Designing a nanobody against V-type ATP synthase subunit F

The target is subunit F of a bacterial V-type ATP synthase.

Target sequence: MKFFCIADEDTVRGFRLAGVAGEAAAAAGEASRLLEKVMNEPDCAIVILTSTVADLIRDRVEELRLERDCPLIVEIPGPEGRAAGTRSLRDFVQEAVGIRLGQSEGP

Starting nanobody: QVQLQESGGGLVQPGSSLRLSCAASGFDFLESILHWVRQAPGKGPEWVSSIIVLIGYTNYATSVKGRFSISRDNPSKTLYLQMNSLRPEDSAVYYCARGTSPRSRRNGGGFDYRGQGTQVTVSS

Folding the sequences together gives this model.
């Protein structure tokens, strides 16, 4: 299963250190284009969206969650903040980077 | 060859805790979504919890949310389910599985079961 991150540039860069492909999107058009690109891939992807990006295309995100098995859309907090008592954007990125760099085993 | 091996079940009293383990091998653990699914006698399989291993993103069935906690240890390639405040209705055989489409809004489908499961029995 492949991961693909659509987020702000710093978040995408962080996930790339963990081996997660991604592209930045700052506007609804960019975010929509990238999501459609992932949907056209033959593999079922896990798409990681920050809430900031998801909000730009909220209607499309909710439509996909209801109507399709793939891609699997995972929404995490954006740089602007998080609900109290939940994991932050930094926590998600740091965990993924730490896990990947701590793992050197083969397939 | 993919292997998933459950352990840690047992007979306990209501209100007790148990921690289930699932030893994994033969696949890319970090690129996986892993699940706990349970099956009580005479019932169909019930999805319990999922984790996206790389990022630690978790989901829970409403029947267990707040009582159960899924986790993993990446060096040992082991999945865990911490079960607190156990109830008689939690009695089931618990399986770990790989998922191909583990959407939280849909039941069943796409679970790859490889072990025999581990029995959890909560006395009434």
């Amino acid at each position: 299963m492949k991961f693909f991150c659509i987020a702000d540039e710093d978040t995408v860069r962080g996930f790339r250190l963990a081996g997660v492909a991604g592209e930045a999107a700052a506007a609804a058009g960019e975010a929509s284009r990238l999501l459609e690109k992932v949907m056209n891939e033959p593999d079922c992807a896990i798409v990681i969206l920050t809430s900031t990006v998801a909000d730009l295309i909220r209607d499309r995100v909710e439509e996909l969650r209801l109507e399709r098995d793939c891609p699997l859309i995972v929404e995490i907090p954006g740089p602007e903040g998080r609900a109290a008592g939940t994991r932050s954007l930094r926590d998600f990125v740091q965990e993924a980077v730490g896990i990947r760099l701590g793992q050197s085993e083969g397939p | 060859q993919v292997q998933l091996q459950e352990s840690g079940g047992g007979l306990v009293q209501p209100g007790s805790s148990l921690r289930l383990s699932c030893a994994a091998s033969g696949f890319d653990f970090l690129e996986s979504i892993l699940h706990w699914v349970r099956q009580a006698p005479g019932k169909g399989p019930e999805w319990v919890s999922s984790i996206i291993v790389l990022i630690g993103y978790t989901n829970y069935a409403t029947s267990v949310k707040g009582r159960f906690s899924i986790s993993r240890d990446n060096p040992s390639k082991t999945l865990y389910l911490q079960m607190n405040s156990l109830r008689p209705e939690d009695s089931a055989v618990y399986y770990c599985a790989r998922g191909t489409s583990p959407r939280s809004r849909r039941n069943g489908g796409g679970f790859d079961y490889r072990g025999q499961g581990t029995q959890v029995t909560v006395s009434s």

The target's site includes strand residues Phe3, Ile46, Ile48, Leu72, Val74 and Ile76, helical Phe15, Phe92 and Ala96, and loop residues Met1, Cys44, Asp69 and Cys70.

All structures and binding outcomes here are computed, not measured. Numbering is sequential along each chain, with no antibody scheme. Each round mutates the current lead, initially the starting nanobody.

Problem 1. Is L54Y+Y57V expected to enhance or reduce affinity?

Solution. It is expected to reduce it greatly. In CDR2, Leu54 packs against target Phe3, Ala96 and Arg100, and the binder's Tyr57 against target Val74, Ile76 and Phe92. The variant cannot be placed reliably, perhaps because it crowds one patch and underfills the other.

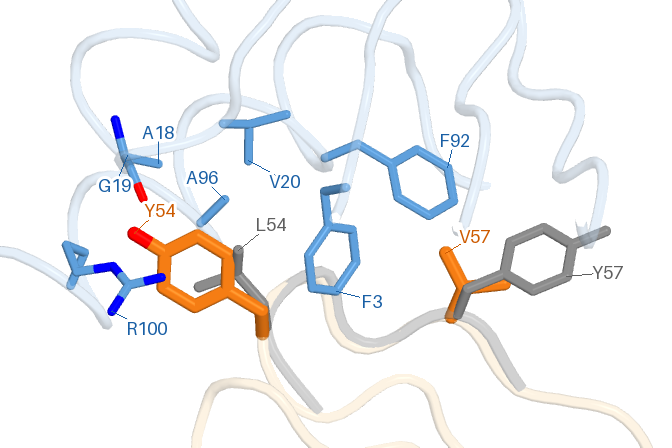
L54Y+Y57V overlaid on the earlier pose near target Phe3 and Phe92, with old side chains gray, new ones orange and target residues blue. Dashes in these pictures mark polar contacts in a single prediction; the text goes by what most predictions agree on, which may be fewer bonds.

Problem 2. What happens to binding with I33Y+I52V+R106N?

Solution. It probably deteriorates. The lead's Ile33 (CDR1) and Ile52 (CDR2) share target Ile46, while its Arg106 (CDR3) lacks a stable partner. Resizing both isoleucines may spoil their fit, but the variant's placement is uncertain.

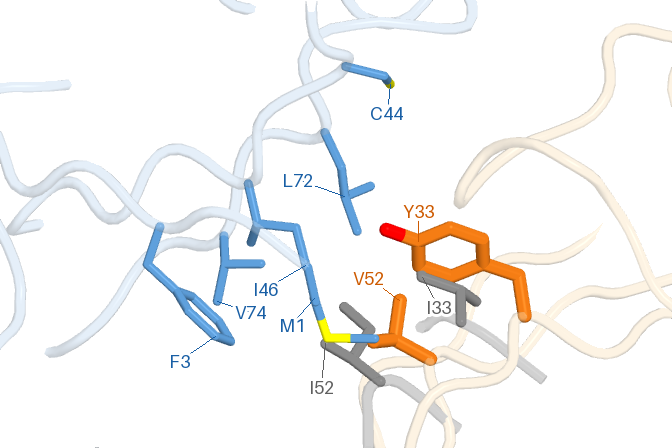
I52V+I33Y near target Met1, Phe3 and Ile46.

Problem 3. Would E31Q+I55Q+G99Y+S101Y bind less well than the current lead?

Solution. Yes, far less well, by prediction. The mutations remove the charge pairing binder Glu31 with target Arg100, put a polar group where binder Ile55 meets target Ile48, and enlarge two CDR3 residues. No dependable complex shows which matters.

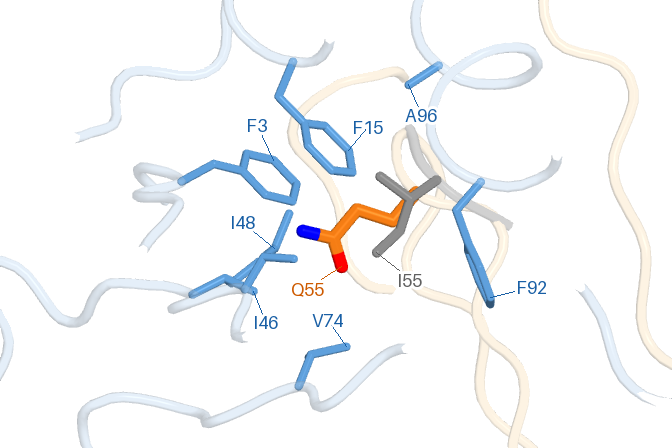
I55Q overlaid near target Phe15, Ile48 and Phe92.

Problem 4. Indicate whether I52D+L54Y+Y57H raises, lowers or preserves binding.

Solution. It lowers predicted binding sharply. Binder Ile52 lies against target Phe3, Ile46 and Val74, where burying aspartate would likely be costly. Two other CDR2 packing residues change too, and no clear binding mode emerges.

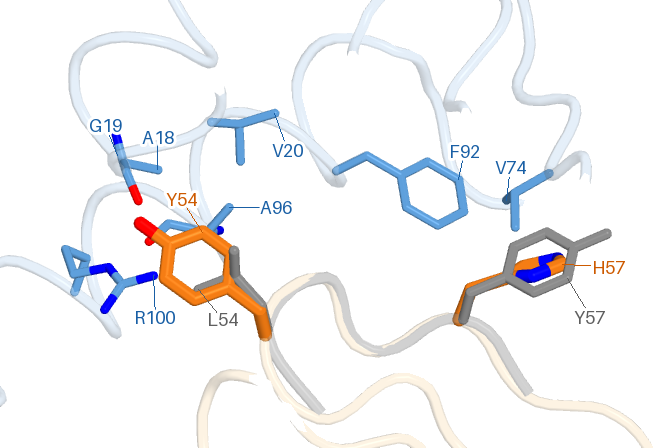
L54Y+Y57H overlaid near target Val74, Phe92 and Ala96.

Problem 5. Is F27Y+V53F+I55R+S101L expected to enhance or reduce affinity?

Solution. A large reduction is expected. Of the replaced residues, only Ile55 packs firmly, against target Ile48. Arginine may suit that nonpolar spot poorly, though there is no reliable structure to check.

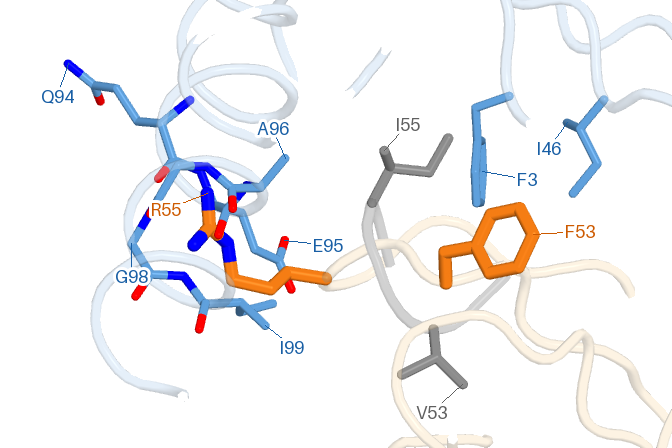
I55R+V53F overlaid near target Phe3, Glu95 and Ile99.

Problem 6. What happens to binding with L30D+L54D+R106S?

Solution. It probably deteriorates severely. In the lead, CDR1's Leu30 rests on target Ile99 and Gln103, and binder Leu54 on target Phe3. Short, charged aspartates replace leucine's greasy surface, which may explain why the variant finds no convincing position.

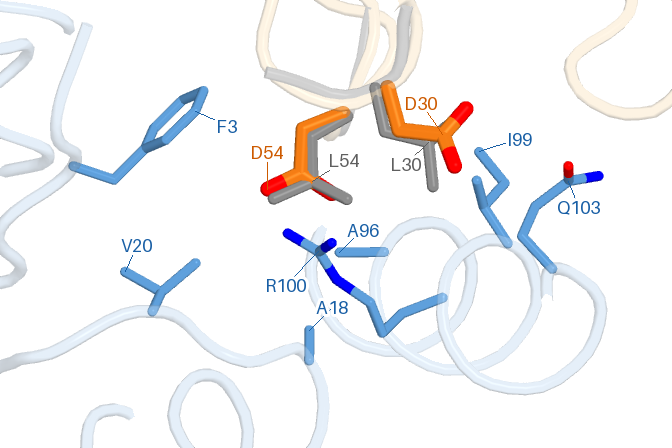
L54D+L30D overlaid near target Phe3, Ile99 and Gln103.

Problem 7. Would V53L+Y57N+T100S+R105A bind less well than the current lead?

Solution. Yes, predicted binding is much weaker. Only Tyr57 among these has substantial contacts, so losing its ring from target Val74, Ile76 and Phe92 is a plausible cause. The new contacts are uncertain.

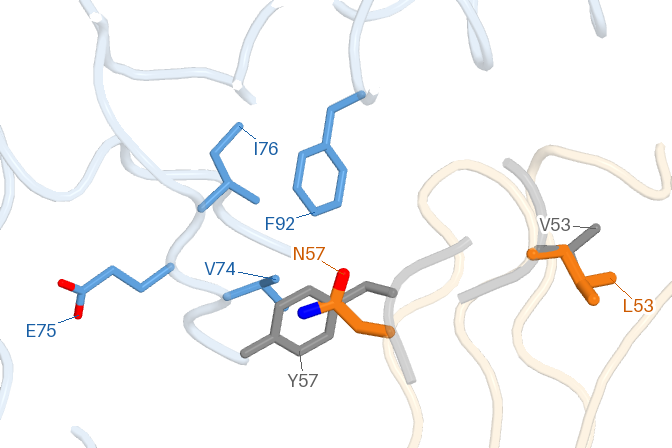
Y57N+V53L with target Val74, Ile76 and Phe92.

Problem 8. Indicate whether D28S+I52L+V53E raises, lowers or preserves binding.

Solution. It lowers modelled binding greatly. Binder Leu52 branches differently from the isoleucine that fits target Phe3, and binder Glu53 brings charge near target Ile99. Either could explain the lack of a settled complex.

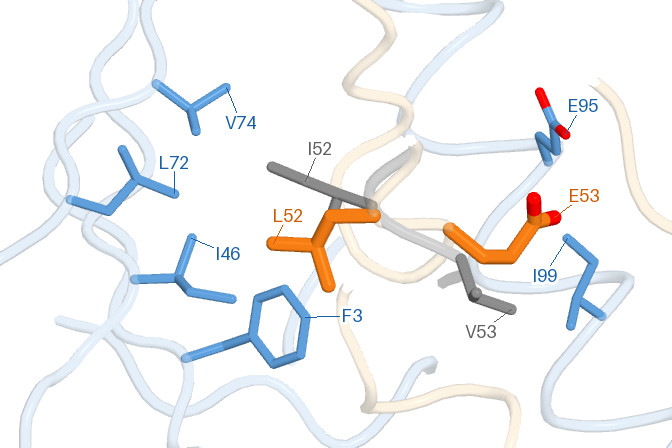
I52L+V53E overlaid near target Phe3, Glu95 and Ile99.

Problem 9. Is I52K+I55F+G56Q expected to enhance or reduce affinity?

Solution. A steep reduction is expected. Charge and bulk enter CDR2's hydrophobic contacts, and replacing Gly56 may strain a backbone that hydrogen-bonds to target Arg87. The variant's orientation is unresolved.

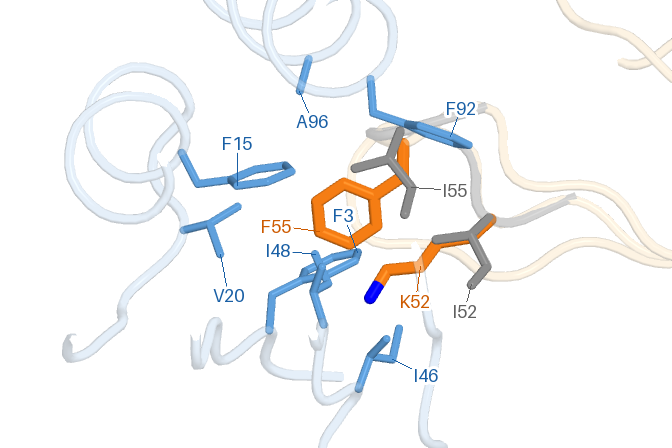
I55F+I52K overlaid near target Phe3, Ile46 and Ile48.

Problem 10. What happens to binding with S101L+R103K?

Solution. It probably stays level. In CDR3, Lys103 grazes target Cys70 where arginine leaned on target Asp69, and binder residue 101 swaps a faint touch on that aspartate for one on target Met1. These contacts appear to matter little here.

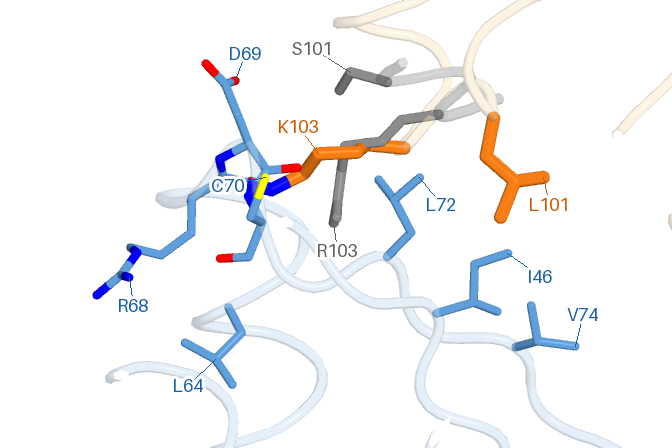
R103K+S101L near target Asp69, Cys70 and Leu72.

Problem 11. Would L30I+R103H bind less well than the current lead?

Solution. No, it is predicted to bind better and becomes the current lead. Binder Ile30 keeps target Ile99 and Gln103, while binder His103 loses target Asp69 and binder Ile52 loses target Ile46. The contacts do not explain the gain.

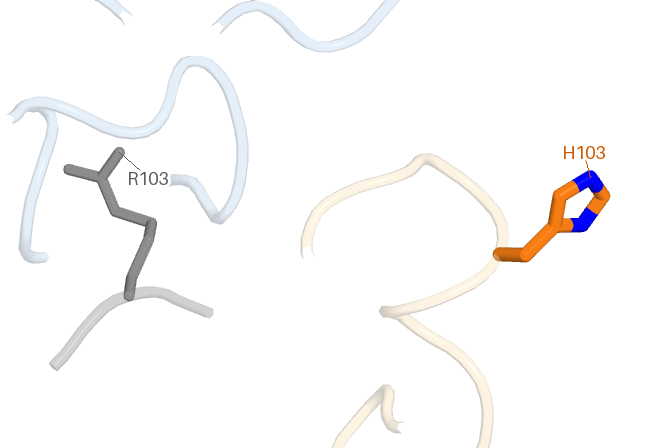
R103H with the old binder overlaid on the new pose and no target residue close enough to draw.

Problem 12. Indicate whether I30L+I33L+H103R+G110V raises, lowers or preserves binding.

Solution. It lowers predicted binding heavily. This amounts to the starting nanobody plus I33L+G110V, and it docks unreliably. Binder Leu33 may fit target Met1 and Ile46 poorly, or valine may distort CDR3.

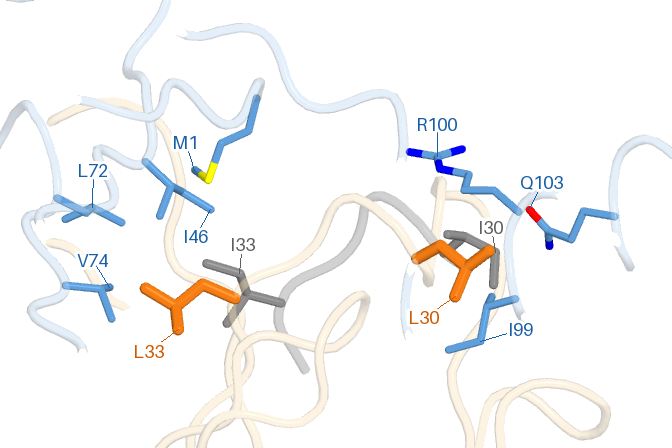
I33L+I30L near target Met1, Ile46 and Ile99.

Problem 13. Is E31L+L54I+H103R+R105M expected to enhance or reduce affinity?

Solution. It is expected to enhance it, and all four mutations carry forward. Binder Leu31 trades a salt bridge to target Arg100 for packing on target Phe3. Binder Ile54 leaves target Ile99 and Arg100 and gains target Phe15 and Phe92. In CDR3, Arg103 meets target Cys44, Asp69 and Cys70, and binder Met105 reaches target Leu72. Broader hydrophobic contact seems to outweigh CDR2's lost backbone hydrogen bonds to target Arg87, though no single mutation can be credited.

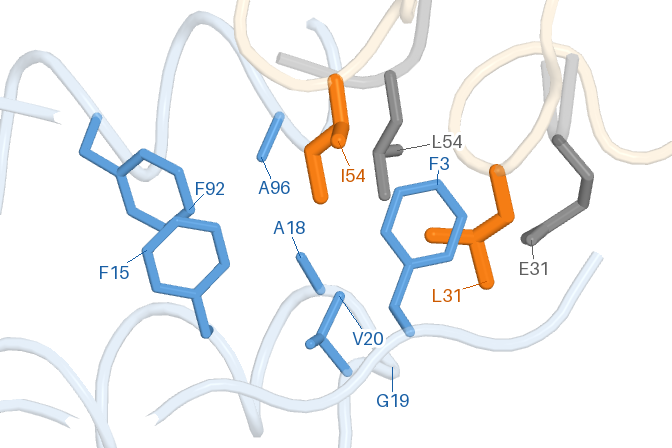
L54I+E31L near target Phe3, Phe15 and Phe92.

Problem 14. What happens to binding with I55V+S104G+N107D?

Solution. It probably improves, making this the current lead. Binder Val55 keeps target Phe15, Val74 and Ile76 and adds target Ile48 and Phe92, suggesting that the smaller side chain seats better. Binder positions 104 and 107 make no lasting contact before or after, but could act indirectly.

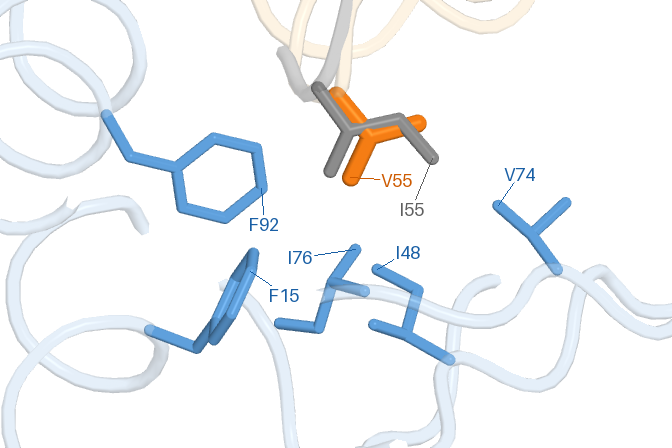
I55V among target Phe15, Ile48, Val74, Ile76 and Phe92.

Problem 15. Would L31S+V55I+S101L+M105L bind less well than the current lead?

Solution. Yes, far less well in the prediction. The nanobody shifts: its Ser31 only brushes target Phe3, and its Leu105 leaves target Leu72. Its Ile55 loses target Val74 and Ile76 while gaining a backbone hydrogen bond to target Arg87, apparently a poor trade.

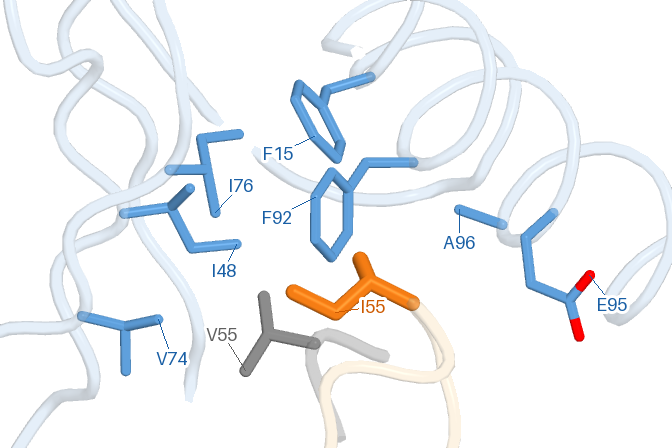
V55I near target Phe15, Ile48 and Phe92.

Problem 16. Indicate whether I33Y+S101Y raises, lowers or preserves binding.

Solution. It lowers computed binding greatly. The tyrosines add packing on target Leu72 and Cys44, but binder Ile54, Val55 and Arg103 lose target Phe3, Ile48 and Cys44, respectively. The large rings may prop the interface apart.

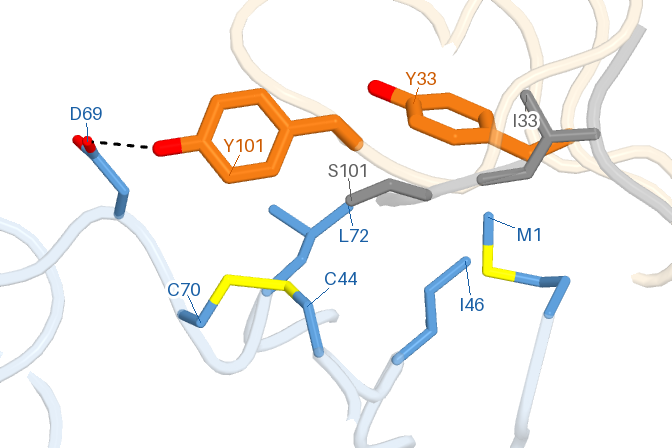
I33Y+S101Y near target Met1, Cys44 and Leu72.

Problem 17. Is I33L+I54L+T100N+F111M expected to enhance or reduce affinity?

Solution. It is expected to reduce it. Binder Leu33 loses target Ile46 and binder Leu54 loses target Ala96, while the other two positions remain marginal. Isoleucine's branching near the backbone may fit better.

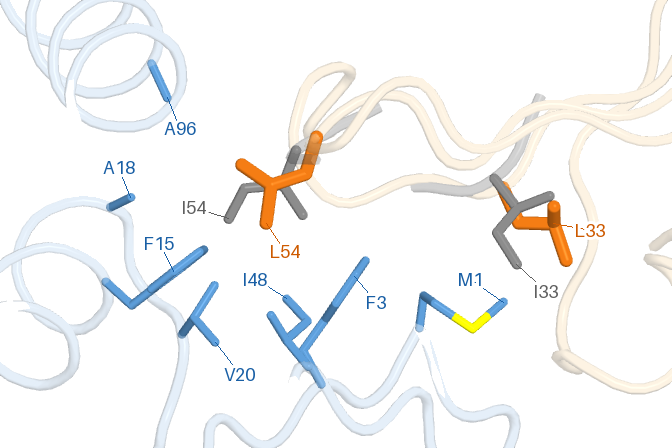
I54L+I33L near target Met1, Phe3 and Ala96.

Problem 18. What happens to binding with I54Q+P102N?

Solution. It probably deteriorates drastically. CDR3's Pro102 nestles among target Met1, Cys44, Ala45, Ile46 and Leu72, and binder Ile54 against target Phe3, Phe15 and Ala96. Polar amides likely suit these patches poorly, and no trustworthy complex results.

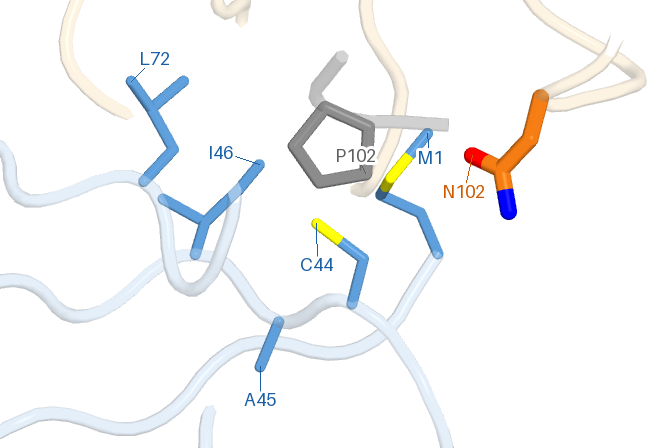
P102N overlaid near target Met1, Ile46 and Leu72.

Problem 19. Would L31S+V55I bind less well than the current lead?

Solution. Yes, it is predicted to bind far less well. Binder Ser31 only skims target Phe3, binder Ile55 loses target Ile48 and Ile76, and binder Ile54 loses target Phe15. This pair suffices for a large loss without round 15's other mutations.

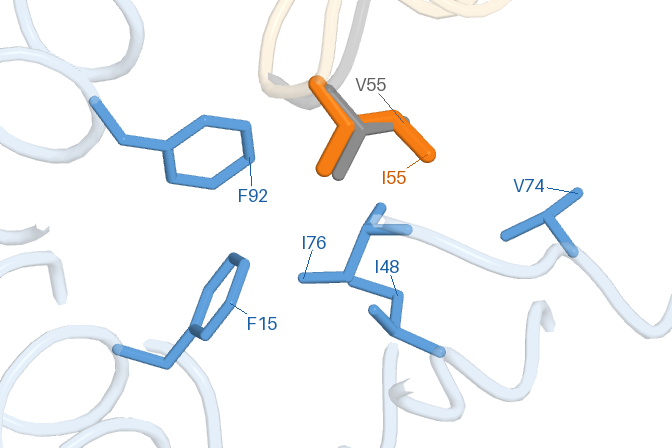
V55I near target Phe15, Val74 and Phe92.

The best design comes from round 14 and is predicted to bind far better than the start. It carries L30I+E31L+L54I+I55V+S104G+R105M+N107D.

Final sequence: QVQLQESGGGLVQPGSSLRLSCAASGFDFILSILHWVRQAPGKGPEWVSSIIVIVGYTNYATSVKGRFSISRDNPSKTLYLQMNSLRPEDSAVYYCARGTSPRGMRDGGGFDYRGQGTQVTVSS

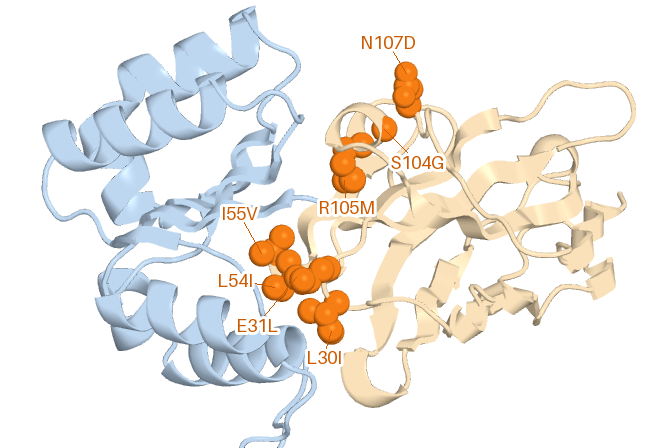
The final complex, with the target pale blue, the binder pale orange and changed side chains as orange spheres.

The predictions favor a closely fitted hydrophobic surface. Binder Leu31, Ile52 and Ile54 gather around target Phe3, and binder Ile33 covers target Met1 and Ile46. The binder's compact Val55 sits among target Phe15, Ile48 and Phe92, with its aromatic Tyr57 on target Val74. In CDR3, Pro102 and Met105 share target Leu72, while binder Arg103 packs against target Asp69 and binder Arg106 forms a salt bridge with it.

The predictions disfavor charged or small polar replacements at these hydrophobic positions, aromatic rings at binder positions 33, 54 and 55, and shrinking binder Tyr57. Even swapping isoleucine for leucine warrants caution. Since every round combines mutations, these single-position preferences remain inferences.